User: What is the target, and where does the binder sit on it?

Target: MKNQRNHEQHPKQLYSLPDPYPTPRVTGKSPYYASILLEDYAGISGELTAIHQYIYHYLTMEECHTKIATLAHQIAIVEMHHLTLLGKIICLLGNYPVMHSNDHGFMRFWNADFVYYGDTVYDKLSANMKHEMDAIQNYRRHQHLIDDPFIQELLERIILDEEHHFQLFKTCRDEFCATFPD

Starting binder: MVEKLRELMKNLKTQEDLKEVAKEFHKIMTEMDLSEDEKRELSDLFQKRVYQFFQARGEEEKFSLFNFGFSASRNKTDDDLDDLVDAVMDSKN

In silico complex, binder last:
Amino acid sequence: MKNQRNHEQHPKQLYSLPDPYPTPRVTGKSPYYASILLEDYAGISGELTAIHQYIYHYLTMEECHTKIATLAHQIAIVEMHHLTLLGKIICLLGNYPVMHSNDHGFMRFWNADFVYYGDTVYDKLSANMKHEMDAIQNYRRHQHLIDDPFIQELLERIILDEEHHFQLFKTCRDEFCATFPD
Amino acid sequence: MVEKLRELMKNLKTQEDLKEVAKEFHKIMTEMDLSEDEKRELSDLFQKRVYQFFQARGEEEKFSLFNFGFSASRNKTDDDLDDLVDAVMDSKN
Repeated sequence: MKNQRNHEQHPKQLYSLPDPYPTPRVTGKSPYYASILLEDYAGISGELTAIHQYIYHYLTMEECHTKIATLAHQIAIVEMHHLTLLGKIICLLGNYPVMHSNDHGFMRFWNADFVYYGDTVYDKLSANMKHEMDAIQNYRRHQHLIDDPFIQELLERIILDEEHHFQLFKTCRDEFCATFPD
Repeated sequence: MVEKLRELMKNLKTQEDLKEVAKEFHKIMTEMDLSEDEKRELSDLFQKRVYQFFQARGEEEKFSLFNFGFSASRNKTDDDLDDLVDAVMDSKN
């Protein structure tokens, strides 16, 4: 009963944990919970921001730092899965996954100012580590604010990926610094 | 000043209370030099209290409308905020 999919998982570095994502579900509709999750969807520290930032870093590092650039690209693909899962939860809560979220008390449209473009390889990797930590902090805070065990379980699973992403970026930055000391 | 906002939110029951809460929240968040943790705490409390206000009235759908209309503008006046609350409260489901 083995299939080709098991064999194909061997040659590549894992960019998400192997555990399956929980099926998106909610205990009931809530515009309040939806508003909280919109921050994770399209906020400054949210998934849409991560996707655009990591793709920009991929495109601007691809020629000279191919392995680092590939890491950013592959992580961005994982973040697209997180975005989709959050979007599904927002819909189930009775809202729309719009790019308009709370930023310290004021609602903002998602925009390019959310992205940290960066300059050096060190700077870009450091910004990506910070984005992962900020995302984890927000997910933990939102787990506390949202009294829905299905949402809490999904956020926990996403957090595990983000902790892995932080470590991948950190290892990459440490290796870069060892190769190019200043 | 923050204590005034907390008291206003604790006592939020009427449309006029919501106007006062929105104005005081806007003033504190735009004029005070708060730490990031203080801003997050106040923002979470504001969102929860405003939601509870609409929930208690059976008007939960208006929470999303209020949030949309409470878009970031550091130049919004007290009259703009009063008009927002009036428009949200007068809206049809």

Expert: The target is a bacterioferritin from Sporomusaceae. The 93-residue minibinder covers a site with a helical part, made of target Pro31, Tyr32, Ser35, Ile36, Glu39, Asn138, Arg141 and Leu145, and a strand-and-loop part, made of target Asn102, His104, Gly105, Phe106 and Met107. All structures and outcomes here are model predictions, untested by experiment.

User: What happens with binder His26 to Asp, Ser43 to Thr, Lys48 to Tyr and Ser64 to Phe?

Expert: This candidate is predicted to bind far worse. In the parent sequence, meaning the best design so far, His26 rests on target Phe106 and Lys48 on target Tyr32. Binder Ser43 hydrogen-bonds to target Asn102 and the Gly105 backbone, while binder Ser64 is peripheral. The candidate cannot be placed reliably on the target, so contacts cannot single out a cause. The edits are dropped.

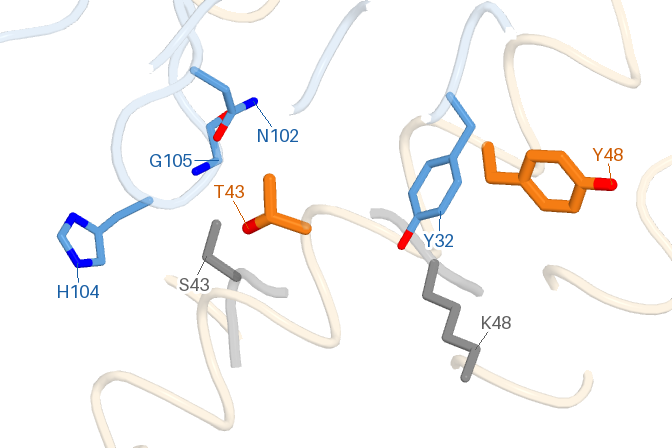
Binder Ser43 to Thr and Lys48 to Tyr, old side chains gray and new ones orange, with target Tyr32, Asn102, His104 and Gly105 in blue. Each close-up shows one of several predicted models, with close polar atoms joined by dashes; some don't hold up in repeat predictions, and the text doesn't count them.

User: What about Met29 to Thr?

Expert: It is computed to be about neutral. From binder helix 2, methionine lies against target His104 and Phe106, which the shorter threonine only grazes. Binder Arg74 gains contact with target Phe106, perhaps compensating. The parent sequence stays.

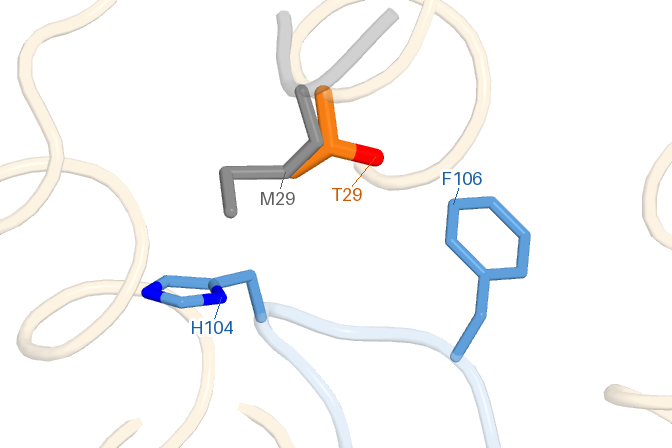
Binder Met29 to Thr beside target His104 and Phe106.

User: And Met29 to Ala, Lys39 to Leu, Ser43 to Pro and Lys48 to Met?

Expert: Predicted binding is about the same, and none is kept. Ala29 still touches target Phe106, and Met48 target Tyr32. Binder positions 29 and 39 withdraw from target His104, which also loses its hydrogen bond to binder Glu36. Proline gives up both of serine's hydrogen bonds, suggesting that these polar contacts are dispensable here.

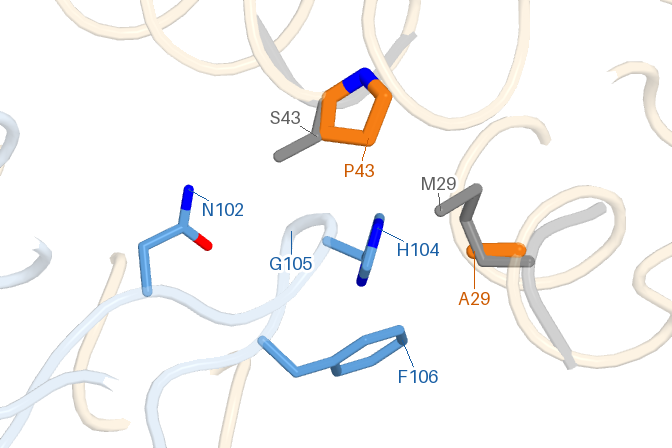
Binder Ser43 to Pro and Met29 to Ala with target Asn102, His104, Gly105 and Phe106.

User: What does Gln47 to Arg do?

Expert: It is expected to help greatly. Glutamine, on binder helix 3, only brushes target Tyr32, Ser35 and Asn102. Arginine lies along target Tyr32 and Ile36, hydrogen-bonds to the Ser35 backbone and forms a salt bridge with Glu39. Its long stem and positive tip plausibly suit a nonpolar patch bordered by an acid. This candidate becomes the parent sequence.

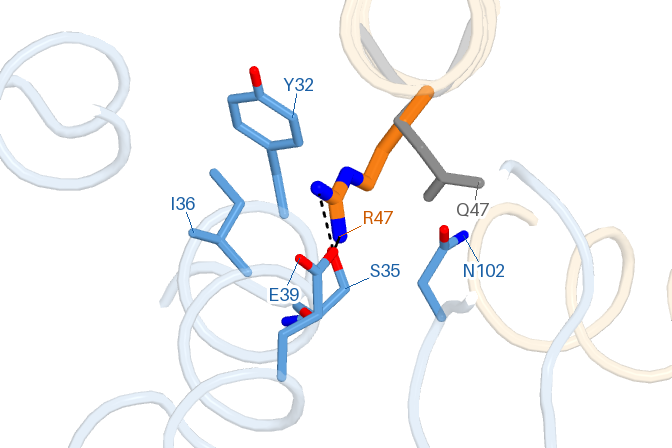
Binder Gln47 to Arg with target Tyr32, Ser35, Ile36, Glu39 and Asn102.

User: How does Ser73 to Asp fare?

Expert: Little change is predicted, so serine stays. Neither residue holds a lasting target contact from this binder loop. Nearby, binder Asn67, Phe70 and Ala72 gain contacts along target Phe106 and Met107 while binder Ser71 and Arg74 lose some, apparently an even trade.

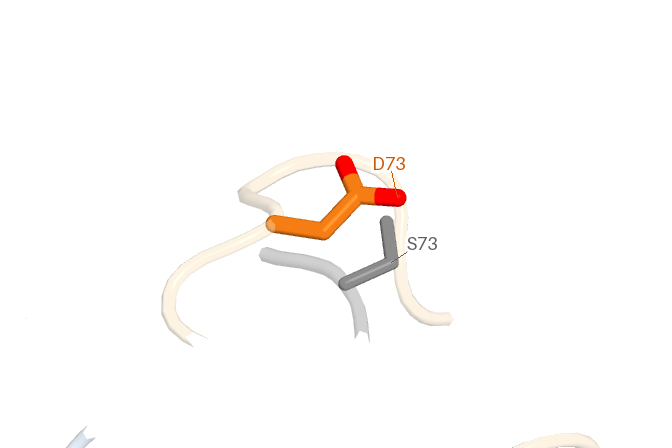
Binder Ser73 to Asp, with no target residue near enough to draw.

User: And Arg40 to Gln?

Expert: The computed effect is roughly neutral. On binder helix 3, glutamine removes a positive charge beside target Arg141, still touches that residue and also reaches target His104. Relieving repulsion sounds useful, but this pairing seems to cost little. The edit is not kept.

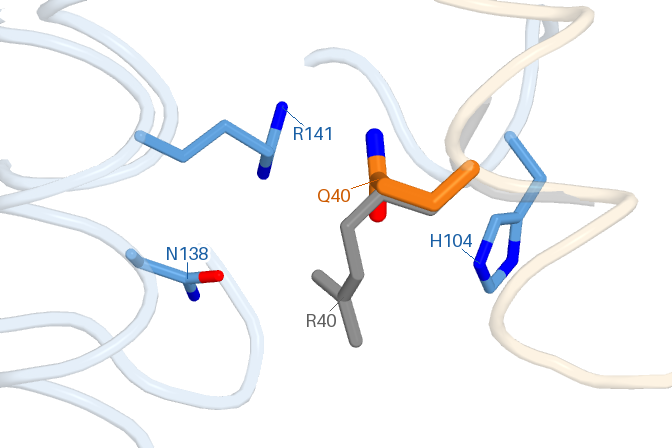
Binder Arg40 to Gln near target His104, Asn138 and Arg141.

User: What about Thr30 to Arg, Arg47 to Ile, Phe68 to Tyr and Lys76 to Trp?

Expert: Together they are computed to be strongly unfavorable and are dropped. Ile47 touches target Tyr32 but loses the links to target Ser35, Ile36 and Glu39. Arg30 stays on target Phe106, the ring at binder position 68 moves from target His100 to Met107, and binder Trp76 remains off the interface. The losses at 47 may contribute, but no edit is isolated.

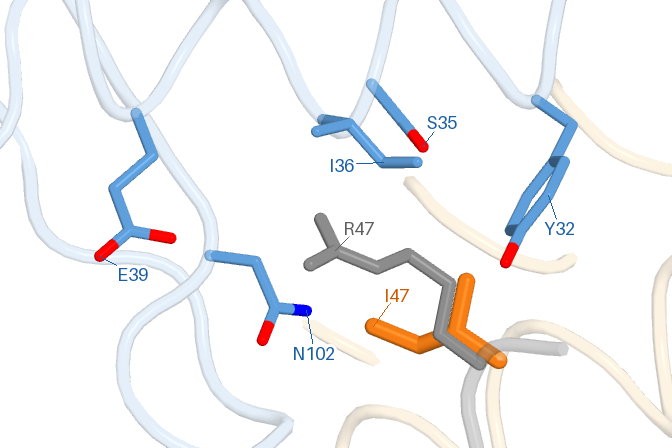
Binder Arg47 to Ile with target Tyr32, Ser35, Ile36 and Glu39.

User: What does Arg47 to Lys do?

Expert: The candidate is predicted to bind far worse. Lysine keeps the salt bridge to target Glu39 and touches Tyr32 and Ser35, but loses the target's Ile36 contact and Ser35 backbone hydrogen bond. In this parent sequence, charge alone seems insufficient to replace arginine's broad, flat tip. Arginine stays.

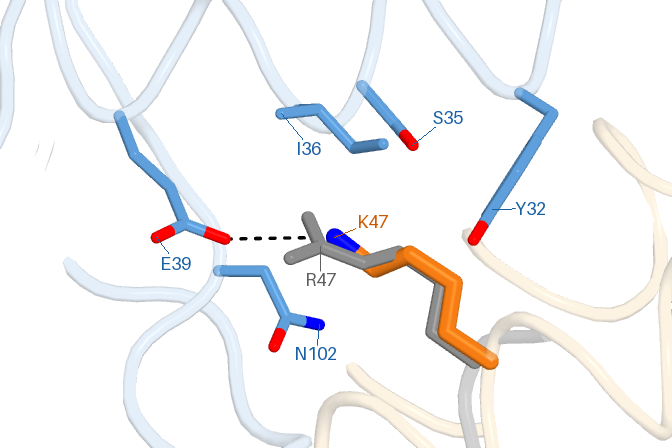
Binder Arg47 to Lys with target Tyr32, Ser35, Ile36 and Glu39.

User: How about His26 to Val, Met29 to Tyr, Glu60 to Val and Ser64 to Gln?

Expert: This set is expected to hurt badly and is discarded. Val26 still meets target Phe106, Tyr29 still meets target His104 and Phe106, Val60 settles on target Pro31, and binder Gln64 stays marginal. Target Phe106 loses binder Thr30 and Ser71 but gains Phe25. These shifts do not clearly explain so large a loss.

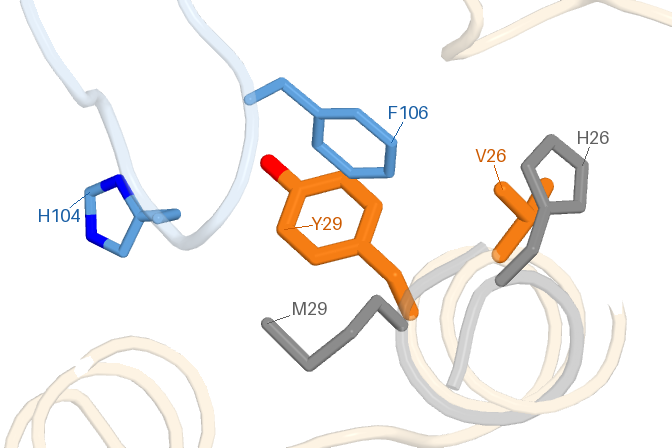
Binder Met29 to Tyr and His26 to Val beside target His104 and Phe106.

User: And Phe25 to Val, His26 to Phe, Arg47 to Ala and Arg74 to Pro?

Expert: Much worse binding is predicted, so the parent sequence stands. Val25 no longer reaches target Gly105, and Ala47 retains only a glancing touch on target Tyr32. Binder Phe26 and Pro74 both keep contact with target Phe106. The shortened side chains at 25 and 47 are plausible causes, though their effects cannot be separated.

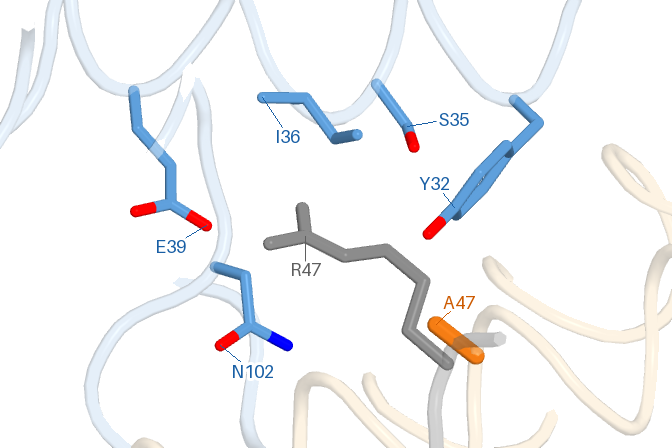
Binder Arg47 to Ala with target Tyr32, Ser35, Ile36 and Glu39.

User: What happens with Glu36 to Asp, Leu45 to Glu, Phe46 to Trp and Phe68 to Asp?

Expert: The combination is computed to be favorable, and all four edits join the parent sequence. The shorter Asp36 loses the hydrogen bond to target His104, and Asp68 gives up the ring's contact with target His100. Binder positions 45 and 46, on helix 3, have no persistent target contact before or after. Elsewhere, binder Asp44 gains target Leu145 and binder Met29 leaves target Phe106. The contacts do not explain the gain, and no single edit can take credit.

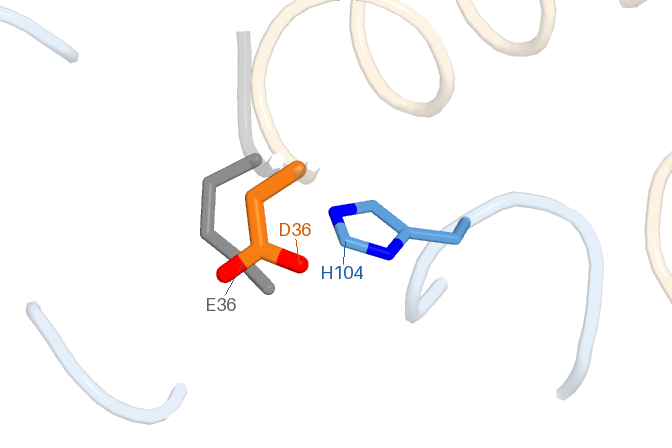
Binder Glu36 to Asp beside target His104.

User: What about Asp44 to Gln, Arg47 to Met, Lys48 to Trp and Ser73 to Phe?

Expert: They are expected to hurt greatly and are not kept. Gln44 loses the salt bridge to target Arg141, while Met47 loses the one to target Glu39, along with the target's Ile36 contact and Ser35 hydrogen bond. Binder Trp48 stays on target Tyr32, and binder Phe73 only skims target Phe106. Removing both charge pairs at once may be the cost.

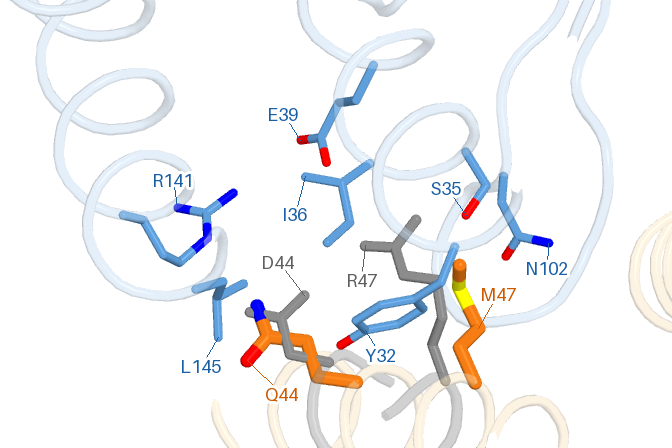
Binder Arg47 to Met and Asp44 to Gln with target Tyr32, Glu39, Arg141 and Leu145.

User: How does Arg47 to Lys fare in the current parent sequence?

Expert: Here it is predicted to bind about equally well. Lysine again pairs with target Glu39 and loses target Ile36, but now hydrogen-bonds to target Ser35. Binder Asn67 and Ser71 also gain hydrogen bonds to target Asn102. These additions may explain why a previously costly edit is tolerated. Arginine is retained.

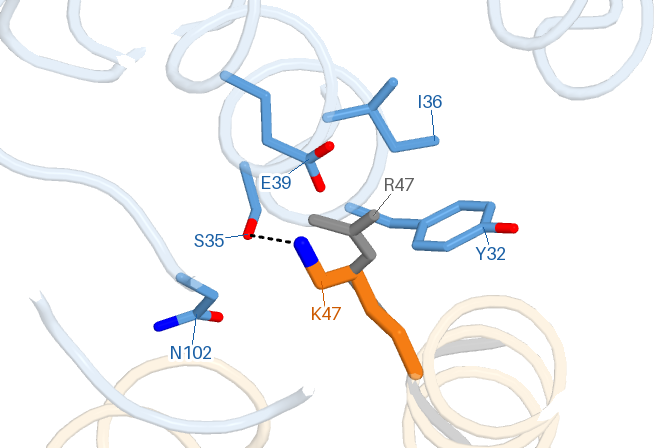
Binder Arg47 to Lys with target Tyr32, Ser35, Ile36, Glu39 and Asn102.

User: And Arg40 to Tyr?

Expert: It is expected to make little difference and is left out. Like glutamine, tyrosine removes the positive charge near target Arg141 and touches both that residue and target His104. Again, the charge at binder position 40 appears unimportant.

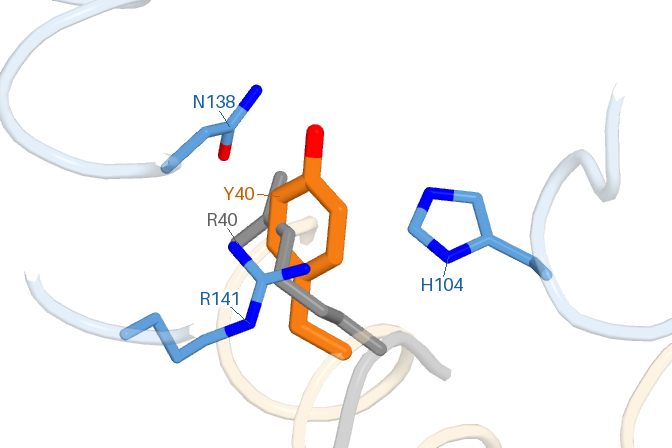
Binder Arg40 to Tyr near target His104, Asn138 and Arg141.

User: What does Arg47 to Met do alone?

Expert: The computed result is about level, so arginine stays. Methionine loses the salt bridge and backbone hydrogen bond, making only faint contact with target Tyr32, Ser35 and Asn102. The contacts do not explain this tolerance. It suggests that this parent sequence depends less on position 47, and that Met47 alone does not account for the loss in the set containing Gln44.

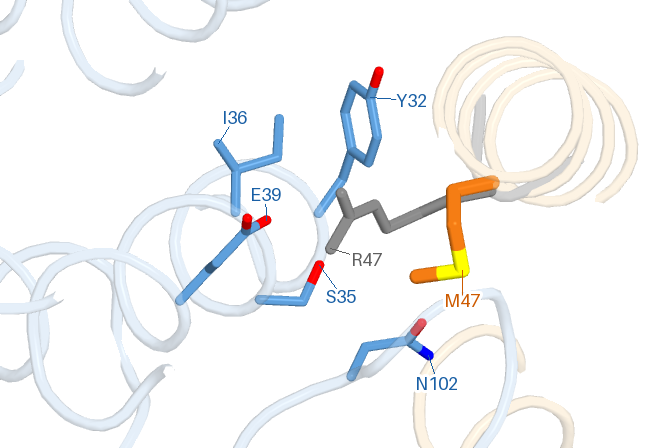
Binder Arg47 to Met with target Tyr32, Ser35, Ile36, Glu39 and Asn102.

User: How about Arg40 to Lys, Asp44 to Leu, Arg47 to Asn and Phe70 to Glu?

Expert: This candidate is computed to be highly unfavorable and is dropped. No dependable bound arrangement emerges, so its contacts are unknown. Chemically, it removes the charged partners of target Arg141 and Glu39, and puts an acid where a ring on binder helix 4 meets target Phe106. Any of these could contribute.

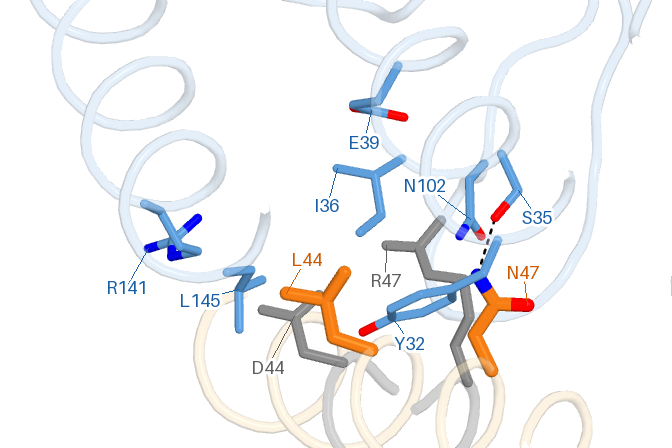
Binder Arg47 to Asn and Asp44 to Leu with target Tyr32, Glu39, Arg141 and Leu145.

User: Which design is best overall?

Expert: The one carrying Gln47 to Arg, Glu36 to Asp, Leu45 to Glu, Phe46 to Trp and Phe68 to Asp. It is predicted to bind far better than the start, with a confidently modelled interface.

Its sequence: MVEKLRELMKNLKTQEDLKEVAKEFHKIMTEMDLSDDEKRELSDEWRKRVYQFFQARGEEEKFSLFNDGFSASRNKTDDDLDDLVDAVMDSKN

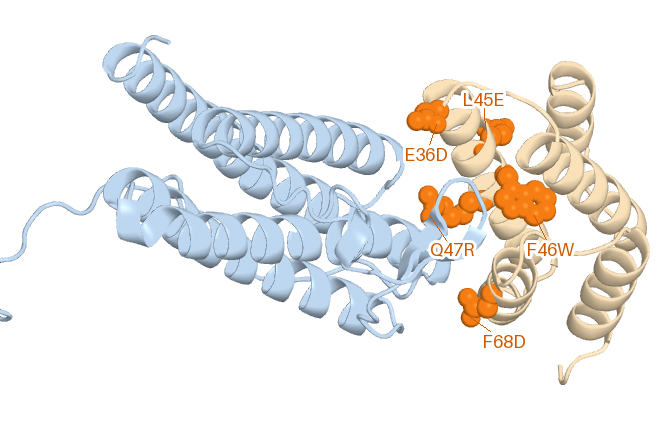
The whole final complex, with the target pale blue, the binder pale orange and side chains that differ from the start as orange spheres.

User: So what does this target want from a binder?

Expert: The predictions favor arginine at binder position 47, spanning target Tyr32, Ser35, Ile36 and Glu39. It is the only gain traced to one edit, although lysine and methionine roughly match it once the other four retained edits are present. Those four are favored only as a group.

The favored design also pairs binder Asp44 with target Arg141 and lays the aromatic rings of binder Tyr51 and Phe63 over target Pro31 and Tyr32. Binder His26, Thr30, Phe70, Ser71 and Arg74 surround target Phe106, and binder Phe25 covers target Gly105. None of these is edited alone, so their individual importance is inferred. Binder positions 29, 40 and 73 tolerate the single edits tried, without benefit.

The predictions argue against removing the charges at binder positions 44 and 47 together, or assuming that lysine can always replace arginine. They also suggest caution with shorter side chains at 47, since isoleucine, alanine and asparagine each appear there only in combinations predicted to bind far worse.